# Fitting a nanobody to a bacterial 8-oxo-dGTP diphosphatase

How do you grip a surface that is oily in the middle and charged at the edges? This site on a bacterial 8-oxo-dGTP diphosphatase offers strands rich in hydrophobic side chains, bordered by acidic residues. A binder has to exclude water from the former without stranding the charges of the latter. All structures and binding effects here are inferred by computation, and none has been measured.

The target: MLRKSLIVLLALVNEKNEVLISLRKNKKEYDGYWEYPGGKVEEDETLEQAIIREIKEEINLEISKNCVAPLTFAVDQHGGSETILFLYICRKWEGSITSLLDQKIKWVKPIDLAEYEMPAPNRFLNSILRDWV

The starting nanobody: QVQLQESGGGLVQAGGSLRLSCAASGNVSSINIYGWYRQAPGKEREFVAGIFNDIANDADSVKGRFTISRDNAKNTVYLQMNSLKPEDTAVYYCAAISIALNTVYWGQGTQVTVSS

Structure prediction before any mutation:
């Protein structure tokens, strides 16, 4: 029925109002590009469940469902497919950030995100985060 | 099951305005995103604007000219289209997306024609 990809992304915002981005490595698309932590929504899980799972898997943080809030979304259409990216924001988590997939991670001010190579849909997501933070 | 019915299309001169409506009925409580898409002859259906938890987003091609909104009491989503251009000519479709049901619902479409 729905053949489109649903992607959740999380803007983790620290007390300095920096957001965490990670470098994509060994990927078919956008290898070497920066992105917000996140991933595909699996069958039978909510957007929030997917965020919690992905963040635990990628950077070893525990995030409560009550501490994430939807911020915006973007629709990326290319090559006869459609991807819907949901950007959530979170300012509170448990644990220490560890890159579990051996990817680089970096704290960046939203206004400086334009200095980083990011997937095309991120341009819109970044603009909303910059205005919100 | 969700049913979507578009209305408000028509013929308008360049620079003019139209307001499209999309009335939703059925199991609307499961819908996470309402959206507008358009398809011009010989082209693929493209995203125009969407609304998620009262958060709106629109495509670059219509940014600053189109505004999506919703009236929850009427289960209706609107697309206010201003400063219309001939390249906006297309059939406009309302879409509703349920993440829980992994389903996208489509309306039948409404024609918008912008003359020079």
């Amino acid at each position: 029925m729905l053949r489109k990809s649903l992607i959740v992304l999380l803007a983790l915002v620290n007390e300095k109002n920096e957001v965490l981005i990670s470098l994509r490595k060994n990927k078919k698309e956008y290898d070497g590009y920066w992105e917000y932590p996140g991933g595909k929504v699996e069958e039978d899980e909510t957007l929030e469940q997917a965020i919690i799972r992905e963040i635990k898997e990628e950077i070893n943080l525990e995030i409560s469902k009550n501490c994430v809030a939807p911020l915006t979304f973007a629709v990326d259409q290319h090559g006869g497919s459609e991807t819907i990216l949901f950007l959530y924001i979170c300012r509170k988590w448990e644990g220490s950030i560890t890159s579990l997939l051996d990817q680089k991670i970096k704290w960046v001010k939203p206004i400086d995100l334009a200095e980083y190579e990011m997937p095309a849909p991120n341009r819109f997501l970044n603009s909303i985060l910059r205005d919100w933070v | 099951q969700v049913q979507l019915q578009e209305s408000g299309g028509g013929l308008v001169q360049a620079g003019g305005s139209l307001r499209l409506s999309c009335a939703a009925s059925g199991n609307v409580s499961s819908i996470n995103i309402y959206g507008w898409y358009r398809q011009a002859p010989g082209k693929e259906r493209e995203f125009v604007a969407g609304i998620f938890n009262d958060i709106a987003n629109d495509a670059d091609s219509v940014k600053g000219r189109f505004t999506i909104s919703r009236d929850n009491a009427k289960n209706t989503v609107y697309l206010q289209m201003n400063s219309l251009k001939p390249e906006d000519t297309a059939v406009y479709y309302c879409a509703a997306i349920s993440i829980a049901l992994n389903t996208v619902y489509w309306g039948q479409g409404t024609q918008v024609t912008v003359s020079s």

Numbering runs sequentially along each chain, without an antibody scheme. Mutations are always in the binder, and each variant is compared with the parent, the best design so far.

At the start, the binder's CDR loops cover the hydrophobic center, and N57 hydrogen-bonds to the backbone of target F73. In the framework, Y37 hydrogen-bonds to target E82, while R45 and F47 make backbone hydrogen bonds with target Q77.

## 1. What does I33V + F52T + N102H do?

It is predicted to be severely damaging, and no reliable complex emerges. In the parent, I33 (CDR1) and F52 (CDR2) both lie against target F73 and F86, while N102 (CDR3) has no stable partner. Shrinking both hydrophobic residues may uncover that aromatic patch, though no mutation is tested alone here.

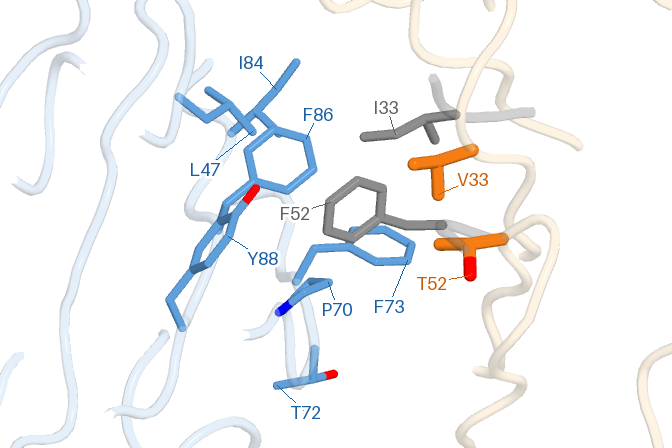
F52T and I33V near target L47, F73 and F86, with old side chains gray, new ones orange and target residues blue. In every panel, a dashed line is a polar contact in that particular model; only those that persist from model to model count as bonds in the text.

## 2. How does I99W fare?

The prediction is heavy damage, with no dependable pose. I99 in CDR3 nestles among target L6, L47 and F86. Tryptophan is also hydrophobic, but its rigid rings are probably too large for that space.

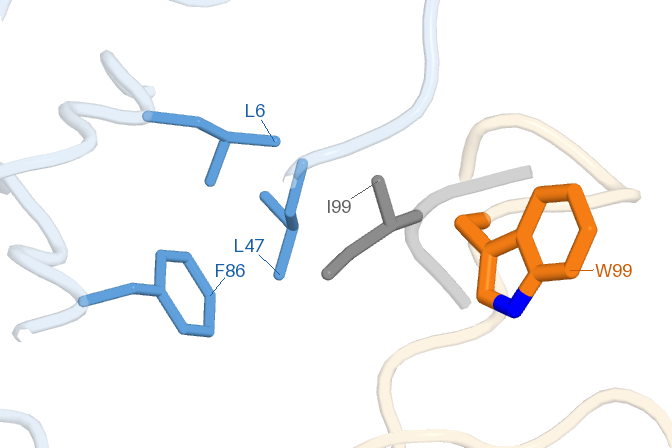
I99W overlaid on the parent's pose, beside target L6, L47 and F86.

## 3. What comes of N53G + I97L + N102T?

This variant is predicted to be damaging and cannot be placed with confidence. In the parent, N53 only grazes target P70, I97 grazes target I84, and N102 holds nothing steadily. Such faint contacts do not explain the loss.

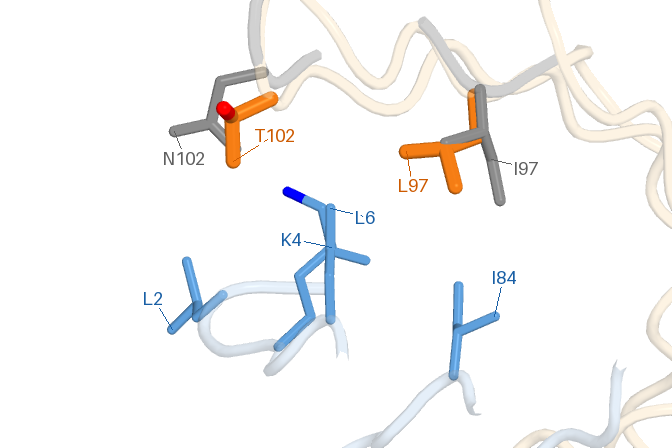
I97L and N102T near target L2, K4, L6 and I84.

## 4. How does CDR2 take G50M + N53L + N57H?

Severe damage is predicted, and the binding pose becomes uncertain. N57 had both bonded to the backbone of target F73 and leaned on F73 and F124, an arrangement histidine may not reproduce. G50 and N53 had only brushed the target, so larger replacements could also cause crowding.

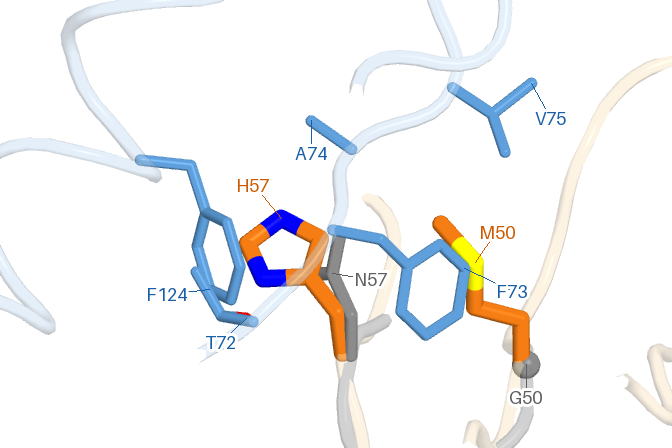
N57H and G50M overlaid on the parent's pose, near target F73, V75 and F124.

## 5. What about G50W + I55S + T103I?

The combination is predicted to be highly damaging, leaving no trustworthy pose. Serine removes the hydrocarbon that I55 laid against target P70 and L71, and tryptophan adds bulk where G50 skirted target F73. Either could matter, while T103 had no lasting contact to lose.

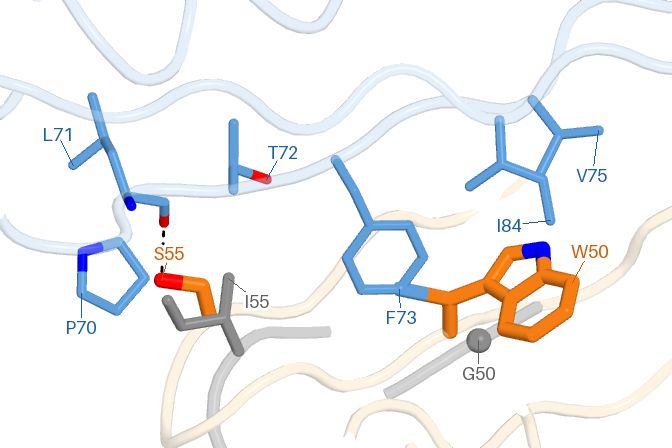
G50W and I55S near target P70, L71 and F73.

## 6. What happens with V104W?

It is predicted to be strongly advantageous. V104 in CDR3 touched target L2, whereas tryptophan lies against K4 and I84 on the strands. Its broad ring plausibly covers both the isoleucine and the lysine's hydrocarbon stem. This variant becomes the parent.

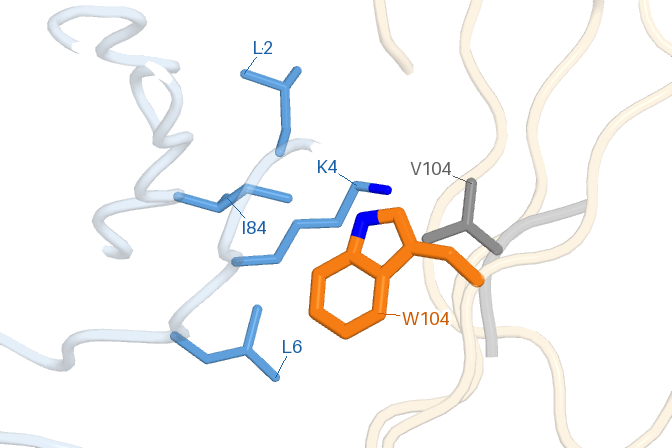
V104W among target L2, K4, L6 and I84.

## 7. What follows from A100L + L101R?

The pair is predicted to be advantageous. Neither CDR3 position had a consistent contact, but L100 now rests against target D44 and E45, presumably along their nonpolar parts. R101 finds no fixed partner, though its charge may suit this acidic loop. Their contributions cannot be separated, and both carry forward.

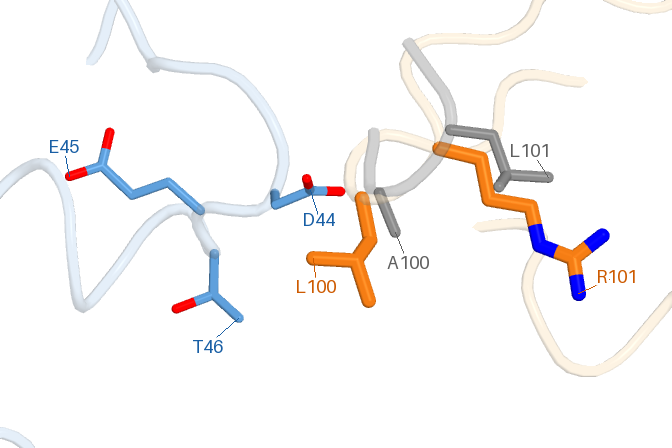
A100L and L101R by target D44, E45 and T46.

## 8. Where does F52T + I55K + L100I lead?

It leads to major predicted damage and no credible pose. Threonine removes F52's ring from target L47, P70, F73 and F86, while lysine brings a charge to where I55 meets target P70, T72 and F73. L100I also reshapes the contact with the acidic loop, so the cause is unresolved.

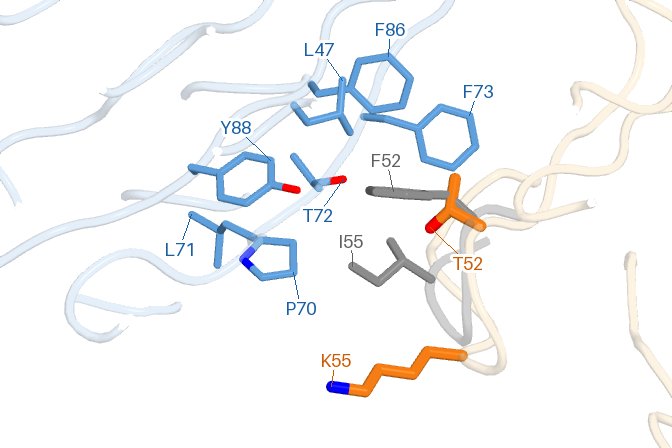
F52T and I55K overlaid on the parent's pose, near target P70, F73 and F86.

## 9. What does F52L do alone?

This single mutation is predicted to be very damaging. Leucine touches target T72 and F73 but loses L47, P70 and F86. Elsewhere, binder I55 lets go of P70 and binder L100 leaves the acidic loop. Hydrophobicity alone seems insufficient here, and the ring's reach and flat shape probably matter.

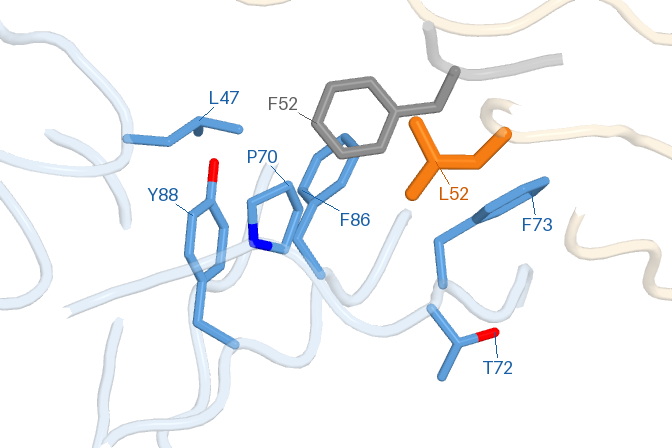
F52L amid target L47, P70, T72, F73 and F86.

## 10. How does G50F + I51V turn out?

It is predicted to be badly damaging. F50 actually gains contact, meeting target F73, V75 and I84, while position 51 still only skims F73. The contacts do not explain this result. Strain from replacing glycine is possible, since every variant enlarging position 50 does poorly, but none changes it alone.

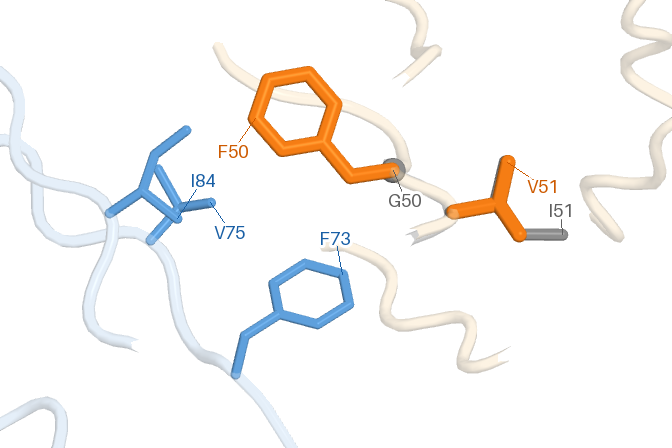
G50F and I51V near target F73, V75 and I84.

## 11. What is the effect of I33G?

The predicted damage is large. Glycine gives up I33's hold on target I84 and F86, and the nanobody shifts. Binder N53 gains target P70, but R45 loses its bond to target Q77, I55 loses T72 and I99 loses F86. I33 appears to help seat the whole interface.

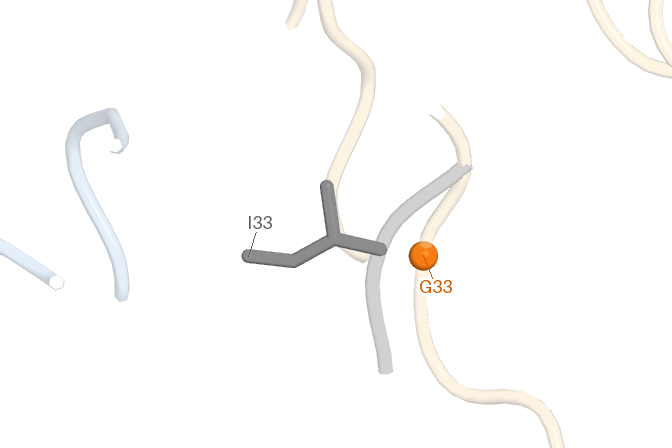
I33G with the old binder overlaid on the new pose, where no target residue is near enough to draw.

## 12. What changes with N53R?

It is predicted to be tolerated, leaving the design about level. Where asparagine had no regular partner, arginine forms a salt bridge with target E48 and touches P70. The cost of desolvating the charges and restraining a flexible side chain may cancel the gain. The parent stays unchanged.

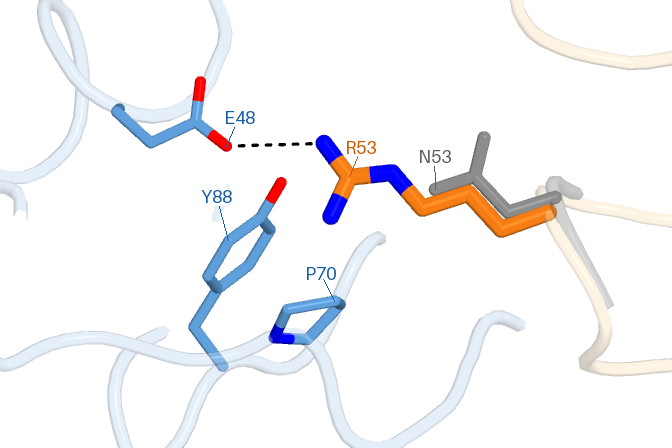
N53R near target E48, P70 and Y88.

## 13. What results from F52L + L100S?

Predicted damage is severe, with no convincing pose. F52L already does poorly alone, probably by uncovering the hydrophobic center. Serine may also forfeit L100's contact with target D44 and E45, but its share is unknown.

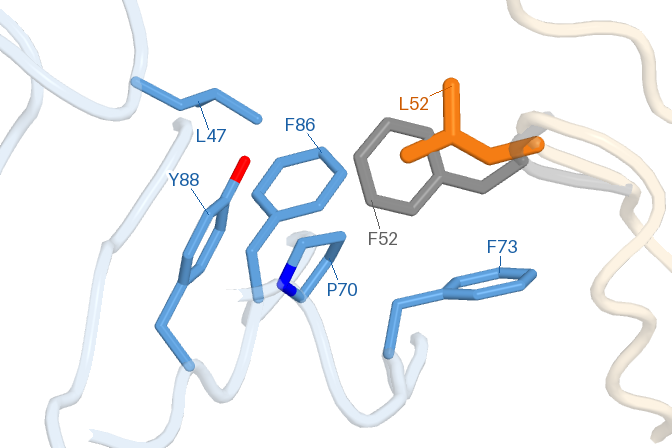
F52L overlaid on the parent's pose, near target L47, F73 and F86.

## 14. And I51Y + I55Y + N102P?

This set is predicted to be deeply damaging, and its pose is unresolved. The parent's I55 lies along target P70, T72 and F73, while I51 and N102 just brush target F73 and L6, respectively. The tyrosines could crowd CDR2 or bury a hydroxyl, and proline could distort CDR3.

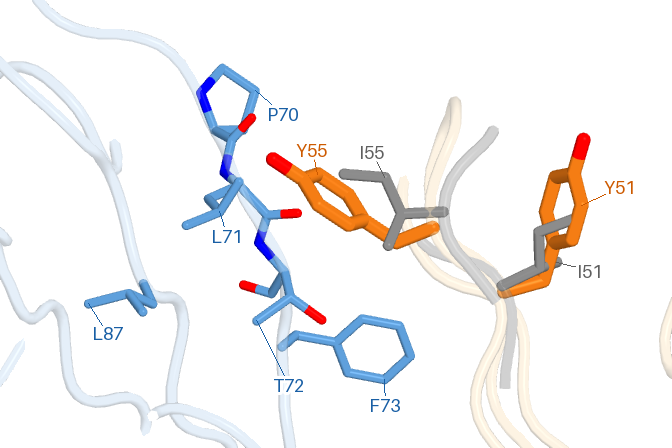
I55Y and I51Y overlaid on the parent's pose, along target P70, L71, T72 and F73.

## 15. How does N53R + I55F + I99V compare?

It is predicted to be advantageous. R53 again pairs with target E48, and F55 covers target P70, L71 and T72, trading F73 for L71. The smaller V99 keeps target L6, L47 and F86 and adds V41, suggesting a snugger fit. Binder I97 settles against target I84, although binder R45 loses its bond to Q77.

Because N53R alone was neutral, the gain probably involves the other mutations or the combination. All three enter the parent.

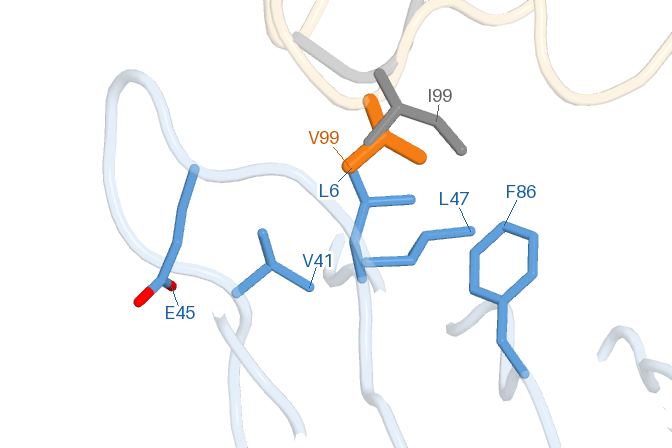
I99V among target L6, V41, L47 and F86.

## 16. What does W104L bring?

It is predicted to be sharply damaging. The parent's tryptophan spans target K4, L6 and I84, but leucine retains only K4. Binder I33 also loses target I84, V99 loses V41 and L100 loses D44, suggesting that the large ring steadies contacts beyond its own.

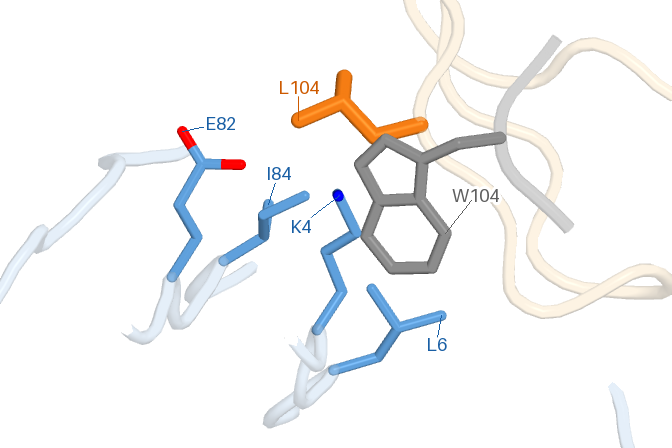
W104L near target K4, L6 and I84.

## What does this target want?

The best design is variant 15, carrying N53R + I55F + I99V + A100L + L101R + V104W. It has a confidently modelled interface and is predicted to bind far better than the start.

Its sequence: QVQLQESGGGLVQAGGSLRLSCAASGNVSSINIYGWYRQAPGKEREFVAGIFRDFANDADSVKGRFTISRDNAKNTVYLQMNSLKPEDTAVYYCAAISVLRNTWYWGQGTQVTVSS

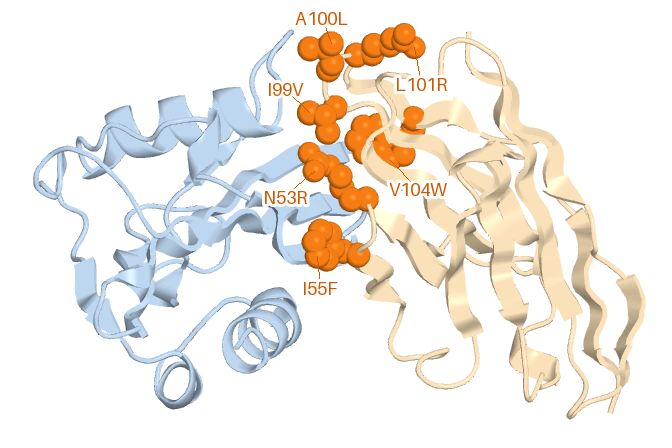
The final complex, with the target pale blue, the binder pale orange and side chains that differ from the start as orange spheres.

The predictions favor hydrophobic side chains sized to each spot. Single mutations give the clearest evidence: phenylalanine at binder position 52 and isoleucine at 33 over target F73 and F86, tryptophan at 104 across target K4, L6 and I84, and a compact residue at 99 beside target L6 and L47.

With less direct support, they favor phenylalanine at 55 along target P70 and L71, and leucine at 100 against the acidic loop. Binder Y37, F47 and N57 supply hydrogen bonds, though none is tested alone. Arginine at 53 suits target E48 but brings no predicted gain by itself.

The changes to avoid are shrinking 33, 52 or 104 and putting tryptophan at 99. Enlarging G50 or making 55 polar also looks risky, though those changes appear only in combinations.